An exposed protein strand poses an awkward chemical problem. Its backbone offers hydrogen bonds that water already supplies, and when its side chains mix acids, amides and oily groups, a partner has to suit them all within a short stretch. Our site was such a surface, on a YopX protein domain-containing protein from Pseudoalteromonas, of which we may be seeing just one domain. All the structures and binding effects I describe were computed, and none was measured.

The target sequence was: MKLIGTFQIQDWQEAPDFSLGKHITFKTAQIKQVYTGDLHGQSWVKYQLVYDESGNAQFNGVEFIDGIFKDTVCKLTLMHTGKFVDGIASSQFTVIACEPFTQLKNTNGKFTSASEGKAQYQIGE

The starting design, an 84-residue minibinder, was: GKRKIYVYRVDSITLGEGMRLVREKAEELGIKHLILIDVVEDSANIAILDGDSIRYLYAEVSSEADVDRIIASFPEFNEVIRVN

Predicted structure:
């Protein structure tokens, strides 16, 4: 069971957390997104990010998706591990919860950002 | 301090580009509060620097009135510079 499509970042709020000298900066982000494709709906994301001096980052966090798949309400919780390199975000994630499609639980997925705050997603295998 | 909005019509800005550009422009201007709005076709990508916090917004726009409405939603930013 594989879900594919696009999401659009609607609102990305990023705030400083703390810095270690001049080289490493910790930040947090709260994000709202809209899903299209196999999932239609919205999501909320919380990331923590570690930026280097080049403006690249590693991040992890959790996403909740409240969507519709095949005319059925589909709610997912994802755990992300990702990176932000040269303006491009990508993530490998695990589905830690999915209702009512519990066969997606403990499956993997990914996203890769595209232009204009959009990203392509793939959930499941 | 000074609070400025710049409105551009350039190629679409990725989230990373918008966040970098708003910091670079604010540093160049010596200010800590800056909004960059990039209007491309029927959308606006908005990068907001407010002190140490940064925000990116995406909005659909269909007219100049929609752009004006976005600008008006930031009443504390009363200096608006339109670049072409």
């Amino acid at each position: 069971m594989k879900l594919i499509g696009t999401f659009q970042i609607q609102d990305w709020q990023e705030a400083p957390d703390f810095s270690l000298g001049k080289h490493i900066t910790f930040k947090t982000a709260q994000i709202k997104q809209v899903y299209t494709g196999d999932l239609h709906g919205q999501s909320w994301v919380k990331y923590q990010l570690v930026y280097d001096e080049s403006g690249n980052a590693q991040f992890n966090g959790v996403e909740f998706i409240d969507g519709i798949f095949k005319d059925t309400v589909c709610k997912l919780t994802l755990m992300h591990t990702g990176k932000f390199v040269d303006g491009i975000a990508s993530s490998q994630f695990t589905v830690i919860a999915c209702e009512p499609f519990t066969q997606l639980k403990n499956t993997n997925g990914k996203f890769t950002s595209a232009s204009e705050g959009k990203a392509q997603y793939q959930i499941g295998e | 301090g000074k609070r400025k909005i710049y409105v551009y019509r350039v190629d679409s800005i990725t989230l990373g580009e918008g966040m970098r550009l708003v910091r670079e422009k604010a540093e160049e201007l010596g200010i800590k509060h800056l909004i960059l709005i990039d209007v491309v076709e029927d959308s606006a990508n908005i990068a907001i620097l407010d002190g140490d916090s940064i925000r990116y917004l995406y909005a659909e726009v269909s007219s100049e009135a929609d752009v004006d409405r976005i600008i008006a939603s930031f009443p504390e930013f009363n200096e608006v510079i339109r670049v072409n």

In the starting model, the binder's fourth strand paired with the target, its Ile54, Tyr56 and Tyr58 making backbone hydrogen bonds to the target's Glu14, Trp12 and Gln10, respectively. The binder's first helix lay against that same tryptophan. At each step, a script made replacements in the best design so far, which I will call the template.

We began with R23L, which, swapped into the template, hardly altered predicted binding. Arg23, on the binder's first helix, had sat near the target's Lys27, positive beside positive. Leucine removed that pairing but found no lasting contact, and the binder's Leu15 lost touch with the target's Ile9. Any repulsion was probably mild, and the template stayed.

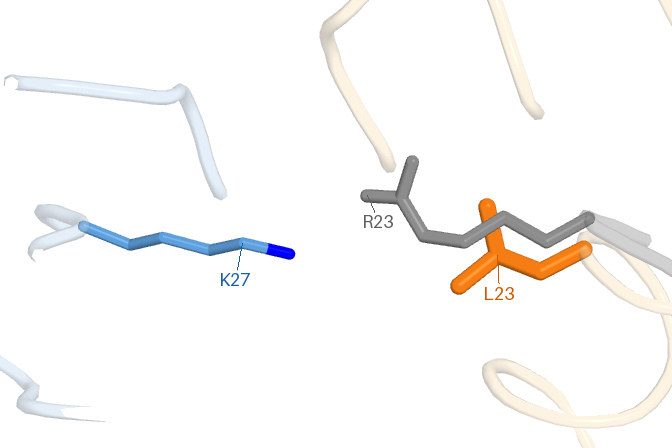
R23L is shown near the target's Lys27, with the old side chain gray, the new one orange and target residues blue, as in all the close-ups. Each close-up shows one of several predicted models, with close polar atoms joined by dashes; only those that persist from model to model count as bonds in the text.

Next to the template, the I81T variant was predicted to bind worse. Ile81, on the binder's fifth strand, had no persistent contact with the target, and with threonine the complex could not be placed reliably. The contacts did not explain this loss.

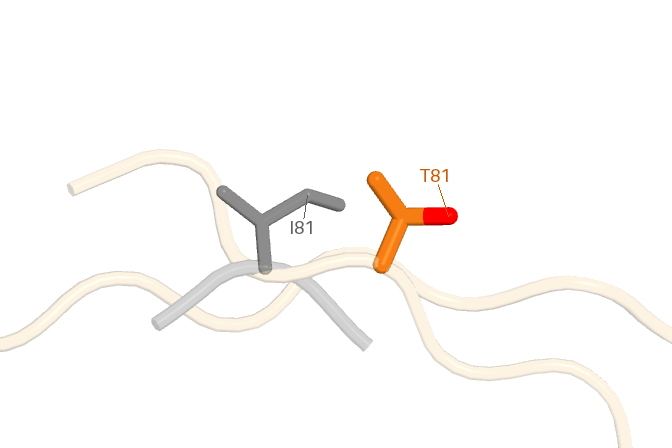
I81T is laid onto the earlier design's pose, with no target residue near enough to draw.

The K4L variant's computed affinity seemed about the same as the template's. Neither lysine nor leucine at this spot on the binder's first strand engaged the target. The binder's Leu15 again let go of the target's Ile9, apparently at little cost, and we kept the template.

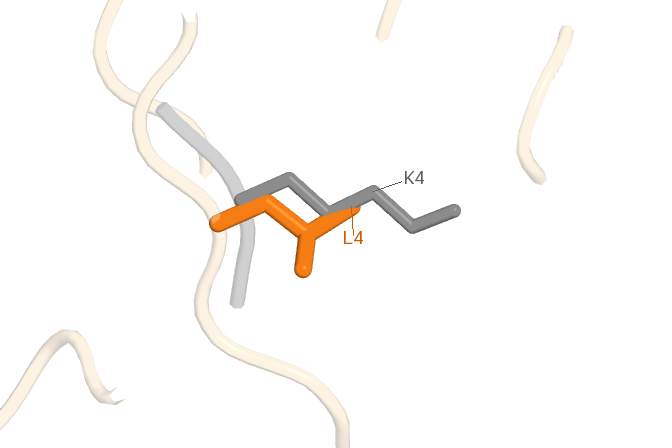
K4L is shown with no target residue within drawing range.

Applied to this binder, L15Y/D52E was predicted to be roughly neutral. Leu15 had rested against the target's Ile9 and Trp12, whereas the bulkier tyrosine held neither, and the binder's Ser12 came off the target's Glu116. At binder loop position 52, glutamate leaned on the target's Pro16 just as aspartate had. The pair was not carried forward.

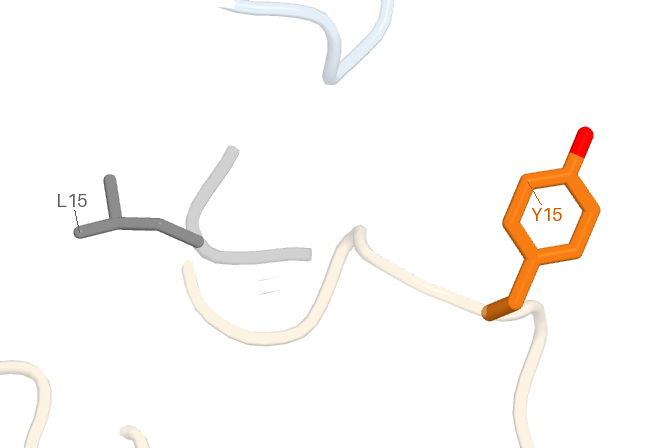
L15Y is shown with the old binder laid onto the new pose and no target residue near enough to draw.

For the R55S/Y56E variant, the modelled interface bound far worse. On the pairing strand, Arg55 had formed a salt bridge with the target's Asp11 and lain against its Gln13, while Tyr56 had covered the target's Ile9, Trp12 and Gly117. No trustworthy pose remained. Serine cannot make that bridge, and glutamate suits an oily patch poorly, so either could have been responsible.

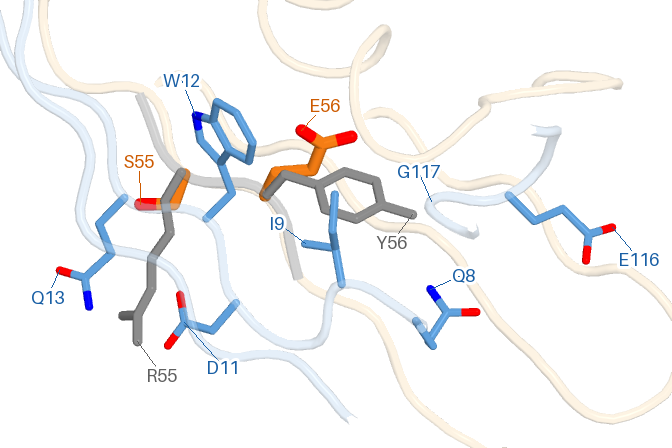
R55S/Y56E is laid onto the earlier pose, beside target residues including Ile9, Asp11, Trp12 and Gln13.

Introduced into the template, S53A left predicted binding about where it was. Ser53, on the pairing strand, had only grazed the target's Glu14, Ala15 and Pro16, and alanine grazed Glu14 alone. The binder's Leu15 also left the target's Ile9. The hydroxyl seemed dispensable, but the template stood.

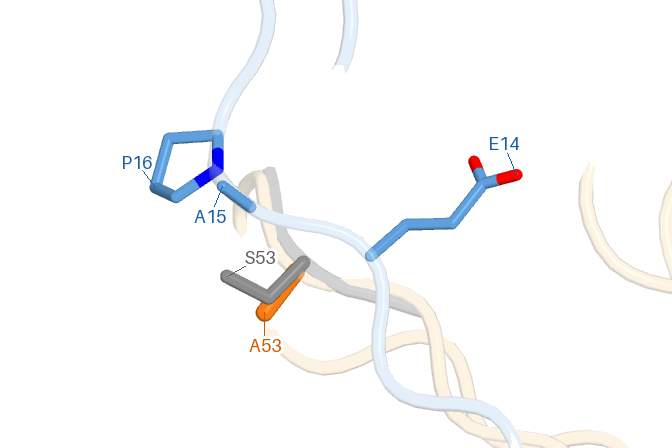
S53A is shown beside the target's Glu14, Ala15 and Pro16.

Compared with the template, the R55K variant was predicted to bind far worse. Lysine kept the positive charge, yet the arrangement in which arginine met the target's Asp11 and Gln13 gave way to an uncertain pose. I infer that charge alone was insufficient. Arginine's flat guanidinium reaches farther and can offer a carboxylate paired hydrogen bonds.

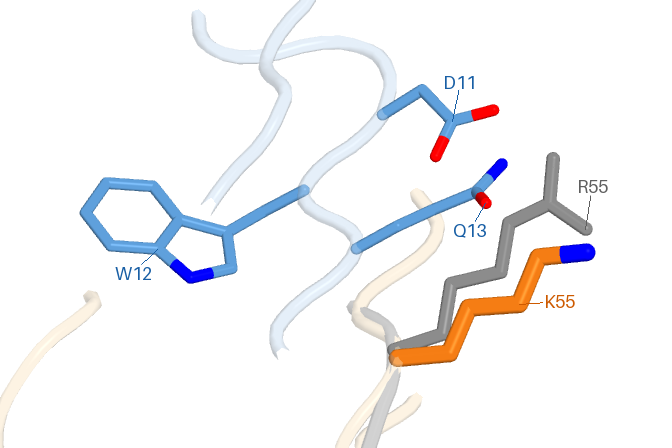
R55K is shown with the target's Asp11, Trp12 and Gln13.

The N45Y/L57N variant's expected affinity was lower than the template's. Asn45, on the binder's third strand, had just brushed the target's Glu116, and Leu57 had rested on the target's Asp11. The tyrosine may have crowded the interface, or asparagine, a weak strand former, may have loosened it. With no dependable pose, we could not tell.

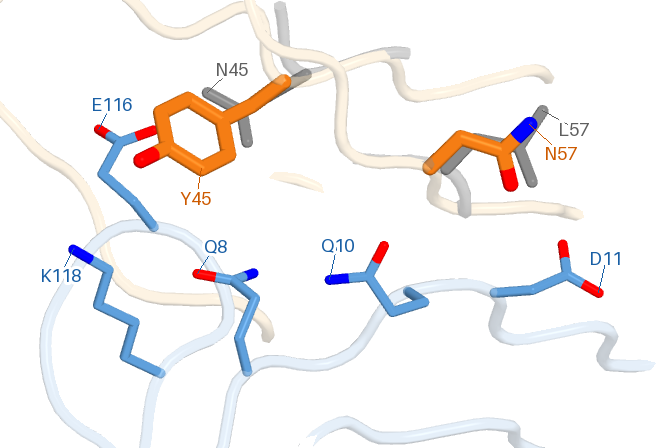
N45Y/L57N is shown among the target's Gln8, Gln10, Asp11, Glu116 and Lys118.

On its own, Y58S was predicted to be detrimental to binding. The binder's Tyr58 had lain across the target's Gln8 and Gln10, and with serine the docking became uncertain. Serine has the same backbone groups for strand pairing, so the loss probably reflected the missing ring, a broad surface against which glutamines can settle.

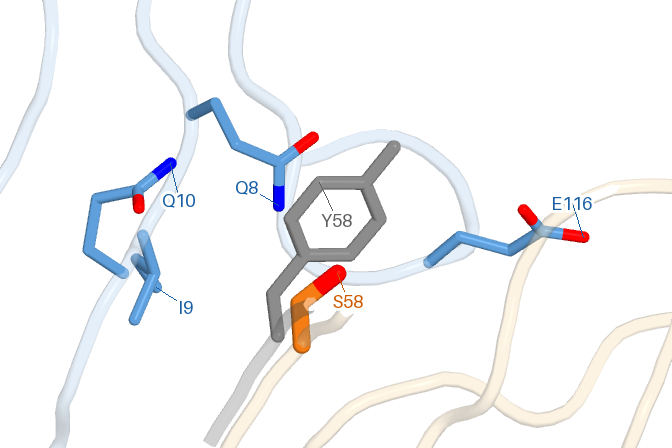
Y58S is shown with the target's Gln8, Ile9, Gln10 and Glu116.

For the A47F variant, the computed interface bound far better. Yet position 47, on the binder's third strand, made no sustained target contact with either side chain. What appeared was a hydrogen bond from the binder's Tyr56 to the target's Gln8. Perhaps phenylalanine filled space within the binder and steadied the pairing strand. This became the template.

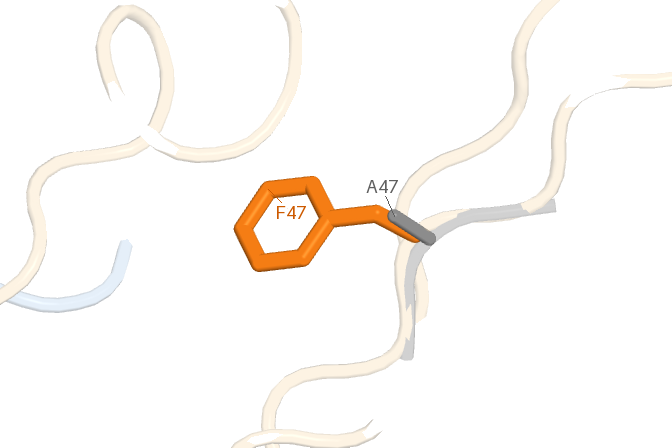
A47F is shown with no target residue close enough to include.

Swapped into that template, D38F/V40L boosted predicted binding. Both positions lay on the binder's second strand, where 38 stayed clear of the target and leucine at 40 touched the target's Glu116 as valine had. The binder's Ser43 gained a hydrogen bond to that glutamate, though its Asp42 brought a like charge close. Hydrogen bonds from the binder's Thr14 and Tyr56 to the target's Gly87 and Gln8 disappeared, as did Ile54's packing against the target's Glu14. This mixed exchange did not explain the gain, though phenylalanine does suit a strand better than aspartate. Both replacements were carried forward.

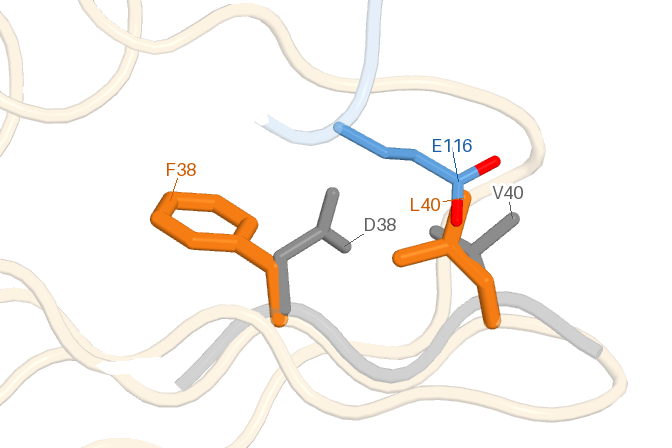
D38F/V40L is shown with the target's Glu116.

Next to the new template, the R55I/L57Y variant was predicted to bind far worse. Isoleucine still touched the target's Gln13 and tyrosine its Asp11, but the salt bridge was gone. The binder's Tyr56 and Tyr58 also lost their packing on the target's Gly117 and Gln10, respectively. That fitted a need for arginine at 55, although the new tyrosine may have shared the blame.

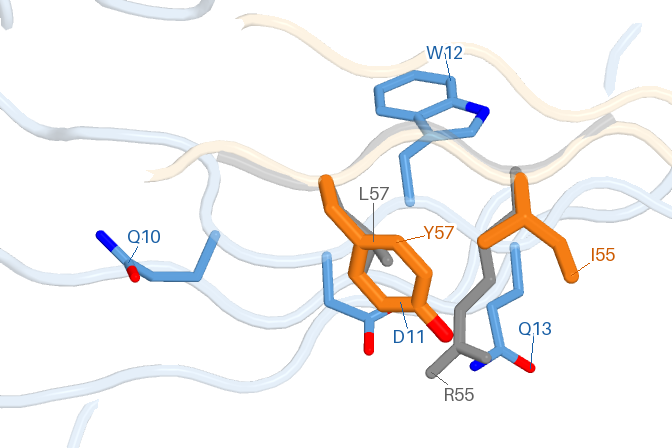
R55I/L57Y is shown along the target's Gln10, Asp11, Trp12 and Gln13.

The M19K/L40V variant's modelled affinity was higher than the template's. Met19, on the binder's first helix, had leaned on the target's Trp12, whereas lysine formed a salt bridge with the target's Glu14 and a hydrogen bond to its Tyr51. The restored Val40 still touched the target's Glu116. That glutamate gained a hydrogen bond to the backbone of the binder's Ile13, while parting from the binder's Ser43 and the like-charged Asp42. Either replacement could have helped, and the pair became the template.

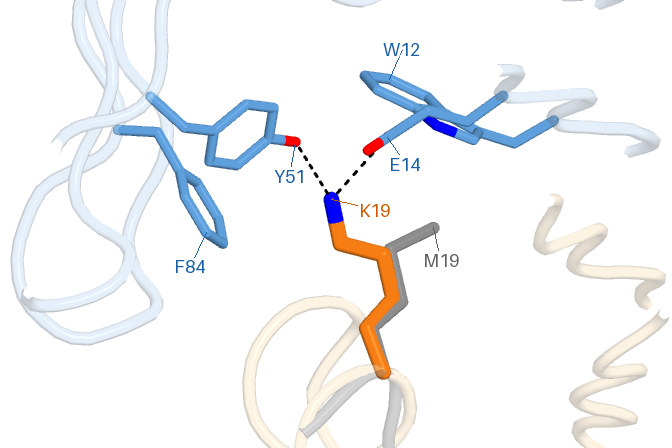
M19K is shown among the target's Trp12, Glu14, Tyr51 and Phe84.

Applied to this template, K19M/I70V was predicted to be about neutral. Methionine gave up lysine's bonds to the target's Glu14 and Tyr51 and returned to its Trp12, while position 70, on the binder's second helix, remained out of contact. Unless Val70 compensated, polar bonding and oily packing were worth about the same at 19, so we could not credit lysine alone for the preceding gain. The template kept Lys19.

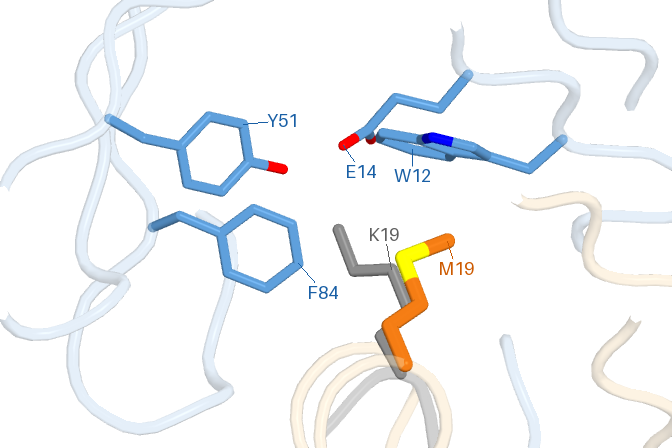
K19M is shown among the target's Trp12, Glu14, Tyr51 and Phe84.

For the Y56R/Y58E variant, the predicted interface bound far worse. Tyr56 had covered the target's Ile9, Trp12 and Gly117, and by now also hydrogen-bonded to the backbone of its Glu116, while Tyr58 had covered the target's Gln8 and Gln10. No reliable pose survived. Presumably flexible, charged side chains could not stand in for these rings, though their separate costs were unresolved.

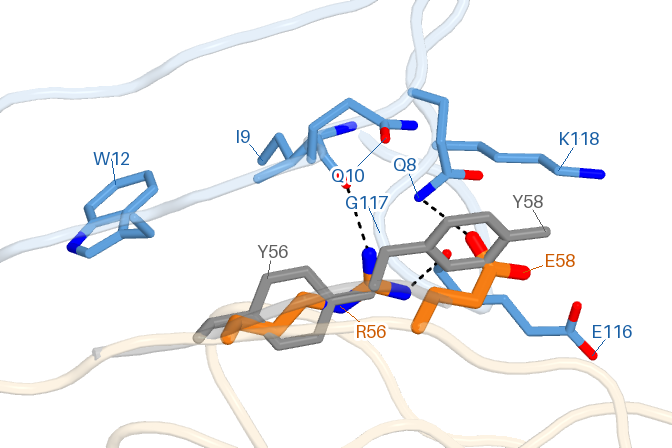
Y56R/Y58E is shown with target residues including Gln8, Ile9, Gln10, Trp12 and Glu116.

Placed in the template, I54F made little difference to computed binding. Phenylalanine kept the backbone hydrogen bond to the target's Glu14 and added packing against that residue and its Trp12. However, the binder's Lys19 now sat near the target's Lys27, and the effects may have cancelled. Isoleucine stayed.

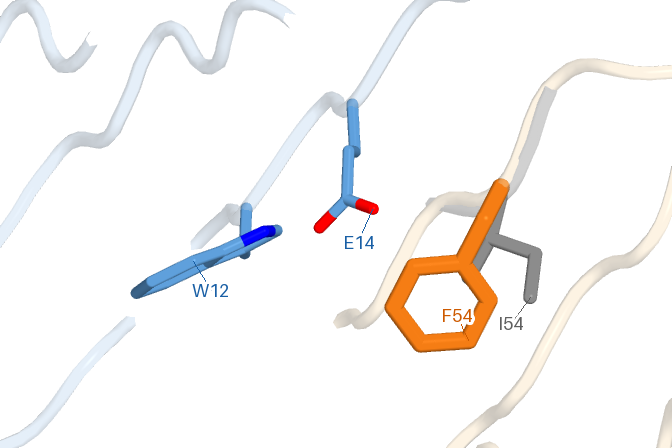
I54F is shown against the target's Trp12 and Glu14.

Beside the template, the G16Y variant was predicted to bind about equally well. Gly16, on the binder's first helix, had scarcely reached the target's Phe84 and Gly87, and tyrosine settled against both. There was apparently room for a ring but little reward, so glycine remained.

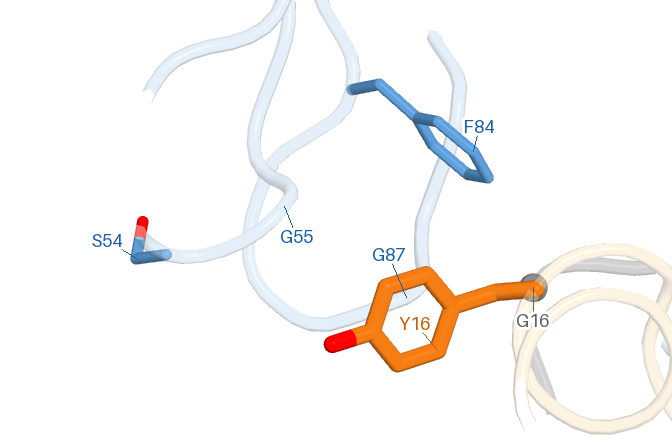
G16Y is shown with the target's Ser54, Gly55, Phe84 and Gly87.

The D52E/I81T variant's predicted affinity was about the same as the template's. Glutamate again rested on the target's Pro16, as aspartate had, and Thr81 stayed out of contact. I81T alone had hurt the starting design's prediction, so its cost seemed to depend on the surrounding sequence. Neither replacement was kept.

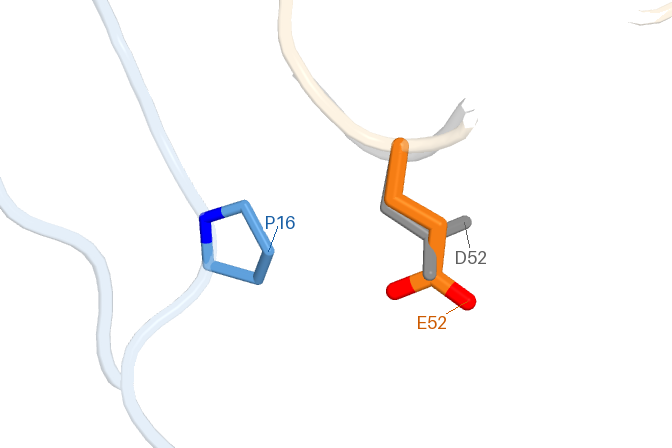
D52E is shown beside the target's Pro16.

The best design overall thus carried M19K/D38F/A47F, with position 40 back at valine. It was predicted to bind far better than the start, through a confidently modelled interface.

Its sequence was: GKRKIYVYRVDSITLGEGKRLVREKAEELGIKHLILIFVVEDSANIFILDGDSIRYLYAEVSSEADVDRIIASFPEFNEVIRVN

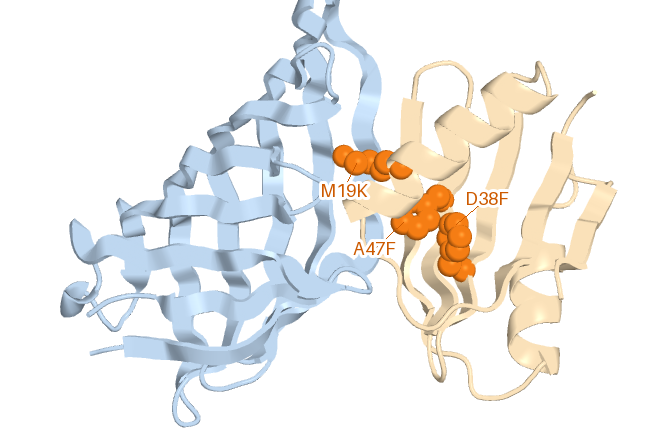
The final complex is shown with the target pale blue, the binder pale orange and the side chains that differ from the start as orange spheres.

So what did this target want? The predictions favored a binder strand, positions 54 to 58, paired with the target's Gln10 to Glu14. They favored arginine at 55, facing the target's Asp11, where even lysine fell far short, and tyrosine at 58, over the target's glutamines. Tyrosine at 56, over the target's Ile9 and Trp12, and leucine at 57 looked worth preserving, though neither was changed alone.

Behind that strand, the models favored phenylalanine at binder position 47 and, less certainly, at 38, neither in steady contact with the target. Position 19 accepted either lysine for the target's Glu14 or methionine for its Trp12, while extra bulk at 16 or 54 and removing the charge at 23 bought nothing evident. Above all, the predictions argued against giving up Arg55 or trading the pairing strand's aromatic rings for small or charged side chains.